The target is an NmrA-like domain-containing protein from rosids.

Target sequence: MKEGCSKVCVTGASGCIASSLVKKLLAKGHSVHATLRDLKNESKVSLLKSLPQSEGKLVLFEADIYNPNDFDLAIEGYEFVFHQYKNTSEAAVAASKSIALSCVRAGTVKRLIYIASVVSASSLNKISVRLLLE

Starting minibinder: EFEFEVEGARGAIVVIDMRENPPRPVQIVALDPDEPVSRVYRPPGASDERREEPPDDDDMRFIRDQLRDLLRALANQ

Modelled complex:
Amino acid sequence: MKEGCSKVCVTGASGCIASSLVKKLLAKGHSVHATLRDLKNESKVSLLKSLPQSEGKLVLFEADIYNPNDFDLAIEGYEFVFHQYKNTSEAAVAASKSIALSCVRAGTVKRLIYIASVVSASSLNKISVRLLLE
Amino acid sequence: EFEFEVEGARGAIVVIDMRENPPRPVQIVALDPDEPVSRVYRPPGASDERREEPPDDDDMRFIRDQLRDLLRALANQ
């Protein structure tokens, strides 16, 4: 029996990539905390709850990236945190920093994983990640 | 504080080791549309003298598995 079950928190789980990540983590038997900005978004909530192996393994949290206190409960006691990094505004960058600080406060997080993407339609094909580490 | 740029890629994964104080990046993976895994970058500012490849461990394998799944999802939509 291999140790493959980890406690993983995924922020912004209503996004296309984030919801796919939650599905993959549940399929592998991990325990998942997923955050959504608005639990009243009935279709995304229903989609996430219908995922295989979600019962007993998936817990949904309402959290807004512009209010970093919302994420402390979802991260507490968990080992991996996946966050979609966006460099679209200073507020979005500040939110990513707040997630990192929540991970430090939890004391249980082994790895924080930023996921950055860029639409290649017209802009520069480069991704800039900026972390303010103390 | 660190900052990096990835050219010609649709996405990137930055892995931060939170067991360090202060936390520091330990891996940067560039994601291409047609090459879901390939380019792993070392953190900026690392000395060449410390180029020993870090040993793979279960945490890194877990992260690589999730990256592979993310790339597949991106390719579908």

Every structure and outcome here is a model's prediction of the interface, not a laboratory measurement.

## Candidate 1: V6W/R24Y

We begin with two strand edits. Binder Val6 makes a backbone hydrogen bond with target Ile127, while binder Arg24 has no lasting contact. Predicted binding is about the same, so the starting design remains the parent sequence. The tryptophan rests on target Ile127 and the tyrosine reaches target Val104 and Leu133, but binder Met18 loses some packing, which may offset these additions.

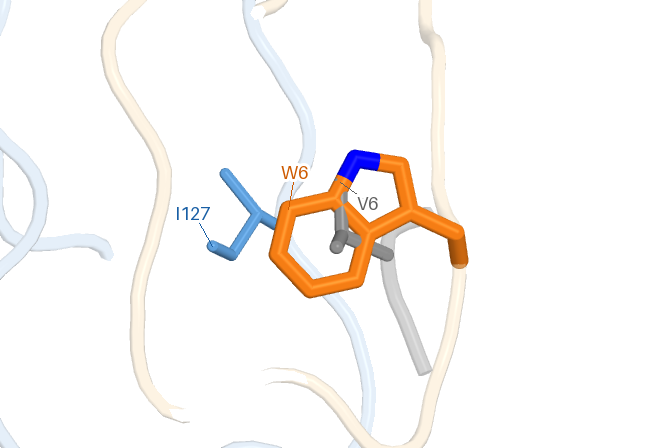
V6W beside target Ile127, with the old side chain gray, the new one orange and target residues blue. Throughout, dashed lines are the polar contacts of just the one model drawn; the text goes by what most predictions agree on, which may be fewer bonds.

## Candidate 2: R19Y/E53M

Now two loop positions. Binder Arg19 lies against target Lys110, near the positive charge of target Arg111, and binder Glu53 has no regular partner. This candidate is predicted to bind more tightly and becomes the parent sequence. The binder shifts: the tyrosine stays on target Lys110, the methionine meets target Phe80 and Lys110, and binder Pro54 and Pro55 settle onto target Phe80 and Phe82. Added hydrophobic packing plausibly helps, though we cannot separate the edits.

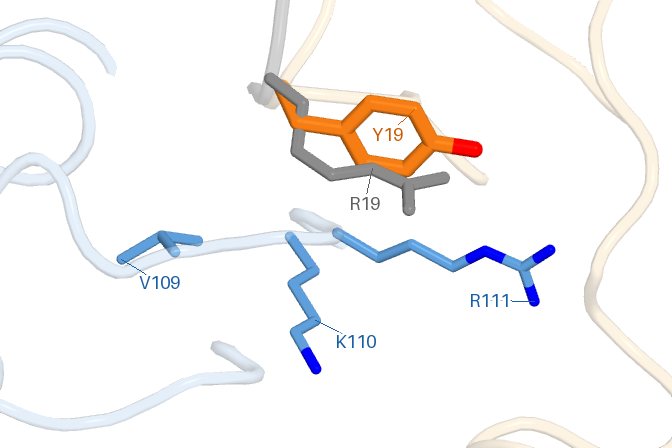
R19Y with target Val109, Lys110 and Arg111.

## Candidate 3: E7D/D59I

Binder Glu7 leans on target Lys126, and binder Asp59 forms a salt bridge with target Lys28. The pair leaves predicted binding essentially unchanged and is not kept. The new aspartate only grazes the target, and the isoleucine finds no stable partner. In a shifted pose, binder Phe2 trades target Leu131 for Val8, Leu25 and Phe80, perhaps compensating.

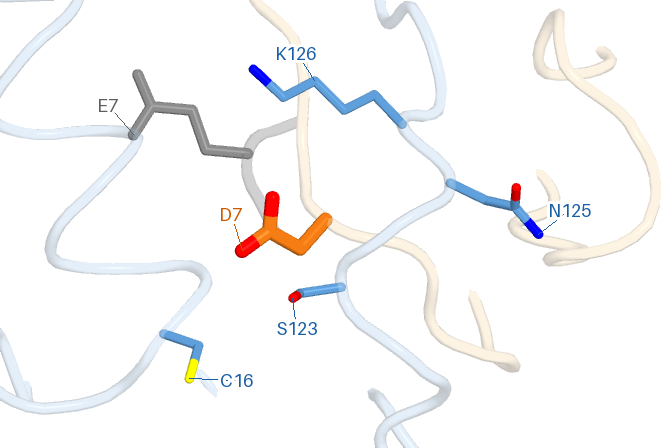
E7D near target Cys16, Ser123, Asn125 and Lys126, with the old binder overlaid on the new pose.

## Candidate 4: E1G

At the binder's tip, Glu1 rests against target Leu132. With glycine there, the design is predicted to bind more tightly, and we carry the edit forward. The glycine merely brushes target Leu131 and Leu133, so the contacts do not explain the gain.

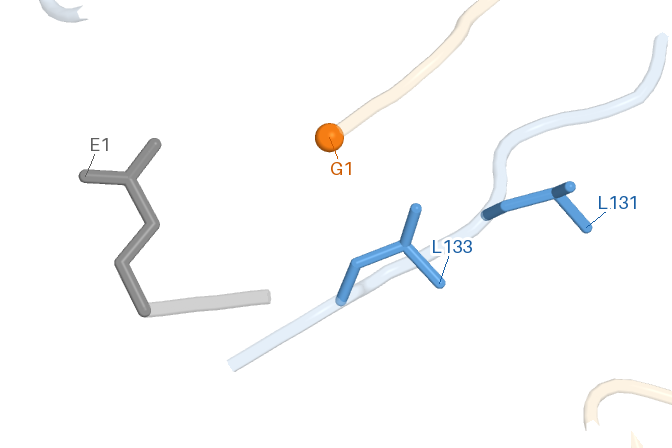
E1G near target Leu131 and Leu133, with the old binder overlaid on the new pose.

## Candidate 5: Y19R/S38T

In the parent sequence, Tyr19 lies along target Thr108, Val109 and Lys110, hydrogen bonding to the threonine's backbone. Binder Ser38 bonds to the backbone of target Ser128. The result is predicted to bind far more weakly, and we drop it. Those hydrogen bonds vanish, the pose moves, and the arginine sits near target Arg111 again. Either edit could be responsible.

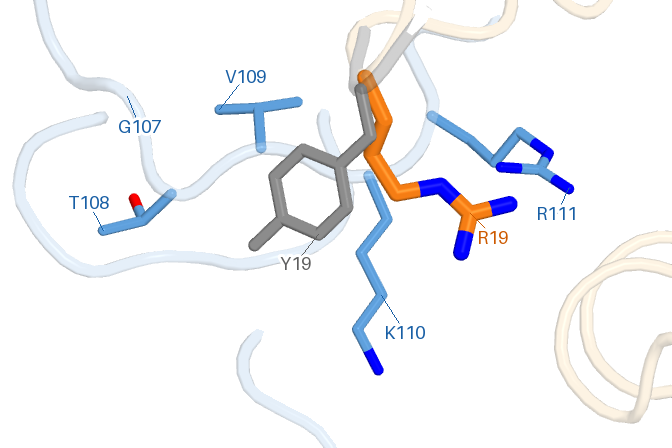
Y19R with the target stretch from Gly107 to Arg111.

## Candidate 6: R10T/D32E

Binder Arg10, on the second strand, both pairs backbones with target Val118 and packs against it. Binder Asp32 hardly reaches target Ile127. This candidate is predicted to bind more weakly and is set aside. The threonine keeps the backbone bond without the packing, the glutamate remains peripheral, and binder Glu5 loses its salt bridge to target Lys126. Both losses may contribute.

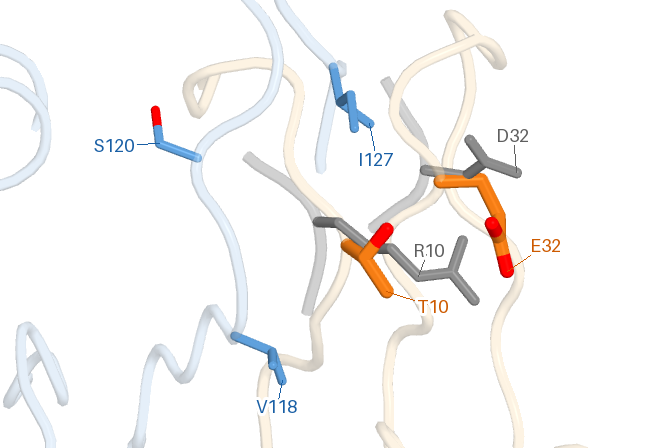
R10T/D32E with target Val118, Ser120 and Ile127.

## Candidate 7: E7H

We return to binder Glu7, which touches target Lys126. Histidine here gives a design predicted to bind much more weakly, so glutamate stays. The histidine still touches that lysine, but the binder repositions. Since aspartate is tolerated in candidate 3, a negative charge near the lysine may be what matters.

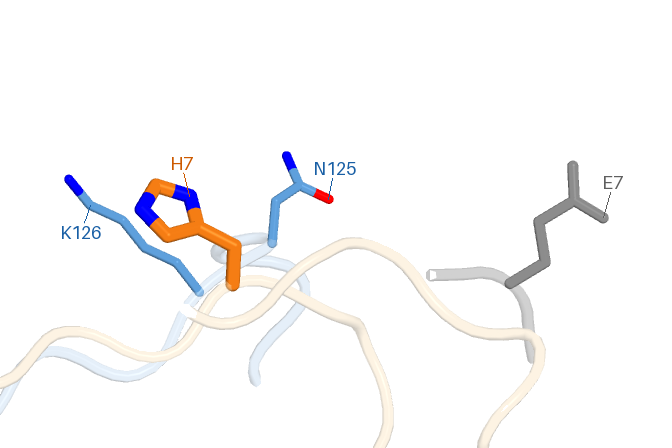
E7H near target Asn125 and Lys126, with the old binder overlaid on the new pose.

## Candidate 8: V14A/L74E

Binder Val14 meets target Tyr114 through both backbone and side chain, while Leu74, on the binder's helix, touches target Ala100. Tighter binding is predicted, and this becomes the parent sequence. The alanine retains just the backbone bond, and the glutamate forms a salt bridge with target Lys86. That charge pair is a plausible cause, although both edits arrive together.

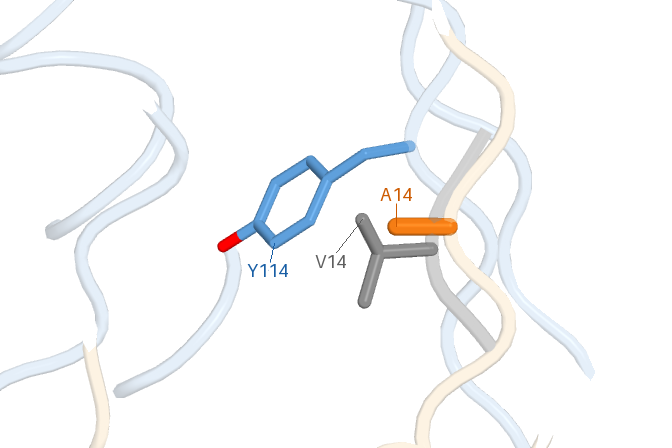
V14A beside target Tyr114.

## Candidate 9: M53D/Q66I

Binder Met53 nestles against target Phe80 and Arg111, and binder Gln66 against target Ile17. The edited design is predicted to bind far more weakly, and we discard it. The aspartate holds no contact, the isoleucine lies among target Lys24, Leu25, Lys28 and Phe82, and the displaced binder loses hydrogen bonds from its Gly8 and Arg10. Removing the methionine's packing may be costly, but the helix edit could matter too.

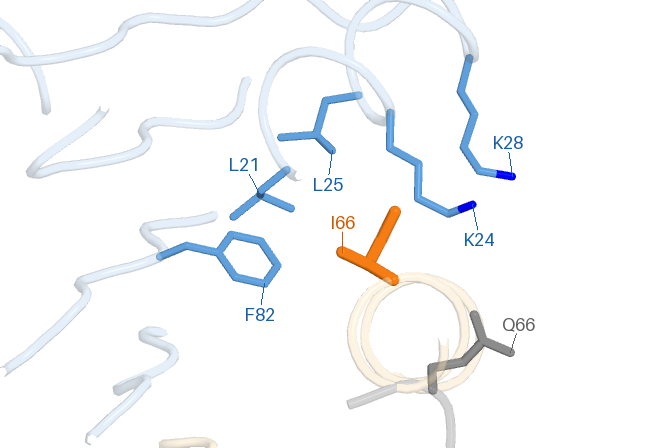
Q66I with target Leu21, Lys24, Leu25, Lys28 and Phe82, the old binder overlaid on the new pose.

## Candidate 10: A14V

Binder Ala14 pairs its backbone with target Tyr114. Restoring valine makes no appreciable difference to predicted binding, so alanine remains. The backbone bond persists with either side chain. This points to L74E as the likely source of the gain in candidate 8.

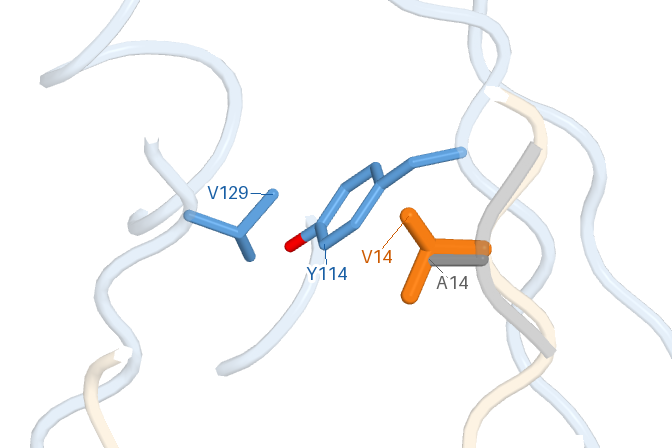
A14V with target Tyr114 and Val129.

## Candidate 11: A14V/I63L

The same edit opposite target Tyr114 now accompanies one at binder Ile63, which contacts target Leu21, Phe82 and Ile115. Predicted binding again holds level, and the parent sequence stands. The valine reaches target Val129, and the leucine keeps the isoleucine's partners, suggesting that this hydrophobic patch accepts either shape.

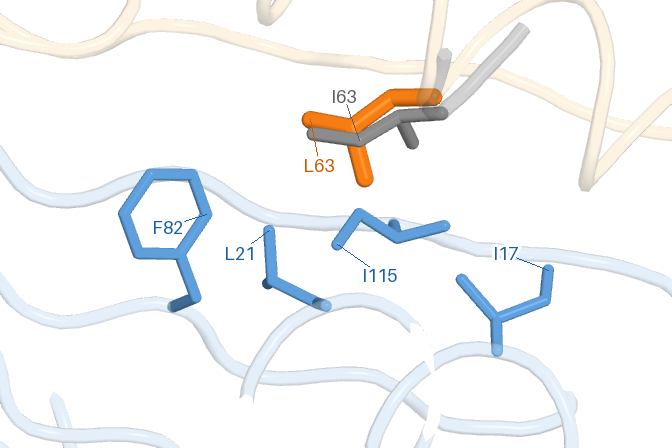
I63L among target Ile17, Leu21, Phe82 and Ile115.

## Candidate 12: I16L/Y19K

Binder Ile16 bonds to the backbone of target Leu112 and lies against that residue and target Tyr114. Binder Tyr19 touches target Lys110. This candidate is predicted to bind about as tightly and is not adopted. Both replacements preserve those contacts. Binder position 19 apparently needs no aromatic ring, and positive charge alone seems unlikely to explain candidate 5.

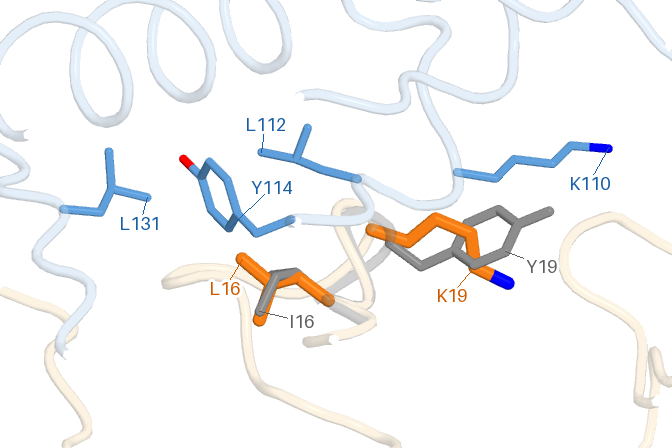
I16L/Y19K with target Lys110, Leu112, Tyr114 and Leu131.

## Candidate 13: G1E/M53E

Binder Gly1 skims the target's tail, while binder Met53 sits on target Phe80 and Arg111. With both glutamates restored, the design is predicted to bind far more weakly, so neither is kept. Binder Glu1 makes only glancing contact. Binder Glu53 still touches the phenylalanine and even forms salt bridges with target Lys110 and Arg111, but binder Arg10 and Ala12 lose packing. Those bridges apparently cannot make up for what is lost, probably including the benefit of glycine seen in candidate 4.

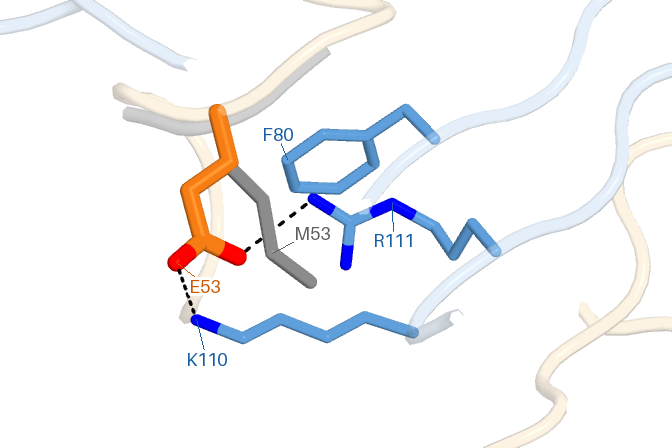
M53E with target Phe80, Lys110 and Arg111.

## Candidate 14: E3A/A12L

Binder Glu3 makes a salt bridge with target Arg130. Binder Ala12 pairs backbones with target Ala116 and touches target Ile127. Little changes in predicted binding, and we keep the parent sequence. The new alanine touches the arginine without the bridge, while the leucine extends to target Val129 and binder Glu7 gains a bridge to target Lys126. Gains and losses may cancel.

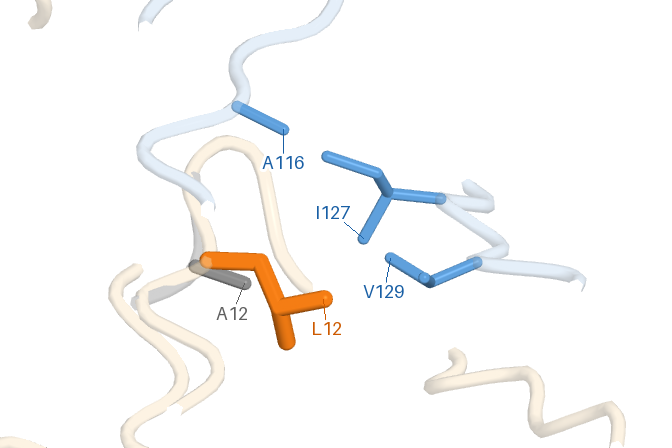
A12L with target Ala116, Ile127 and Val129.

## Candidate 15: E5K/F62W

Binder Glu5 forms a salt bridge with target Lys126 and a hydrogen bond with target Ser128. Binder Phe62 lies against target Ser20 and Lys24. Much weaker binding is predicted, and both edits are dropped. The new lysine makes only a backbone bond with target Ser128, and the tryptophan has no settled contact. Charge reversal, an oversized ring or both could explain the decline.

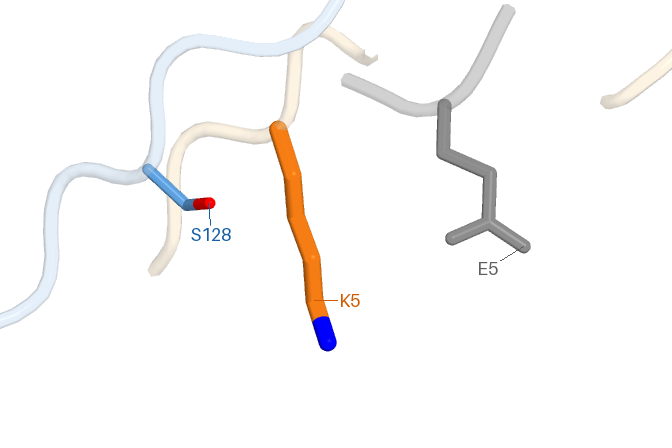
E5K beside target Ser128, with the old binder overlaid on the new pose.

## Candidate 16: Y19D/P55E

Binder Tyr19 rests on target Lys110, and binder Pro55 on target Phe82 and Ile113. This candidate is predicted to bind more weakly, leaving the parent sequence in place. The aspartate scarcely meets the target, the glutamate disengages, and binder Met53 loses its packing. Charged side chains may be poor substitutes on these nonpolar surfaces, though neither edit is isolated.

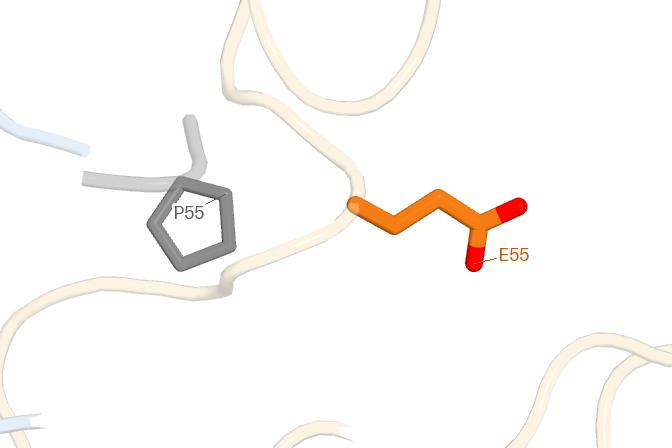
P55E, with the old binder overlaid on the new pose and no target residue near enough to draw.

## What this target wants

The best design is candidate 8, which carries E1G/V14A/R19Y/E53M/L74E. It is predicted to bind far more tightly than the start, with a confidently modelled interface.

Final sequence: GFEFEVEGARGAIAVIDMYENPPRPVQIVALDPDEPVSRVYRPPGASDERREMPPDDDDMRFIRDQLRDLLRAEANQ

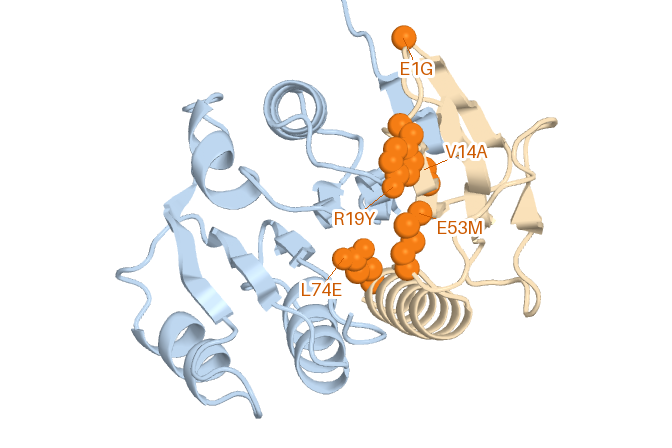
The final complex, with the target pale blue, the binder pale orange and side chains that differ from the start as orange spheres.

The predictions favor a binder that pairs backbones with the target's strands. Binder Phe2, Phe4 and Val6 bond to target Leu131, Val129 and Ile127, while binder Arg10, Ala12, Ala14 and Ile16 bond to target Val118, Ala116, Tyr114 and Leu112. Binder positions 12, 14 and 16 tolerate the aliphatic swaps tried.

They also favor nonpolar side chains over target Phe80, Phe82 and Ile115, supplied by binder Met53, Pro54, Pro55 and isoleucine or leucine at 63. Acidic residues suit the surrounding lysines: binder positions 5 and 7 near target Lys126, and 74 opposite target Lys86. On the binder, glycine is preferred to glutamate at position 1, and either tyrosine or lysine serves at 19.

The clearest edit to avoid is E7H. On the less certain evidence of paired edits, the predictions also disfavor acids at binder positions 19, 53 and 55, arginine at 19, lysine at 5, threonine at 10 and tryptophan at 62.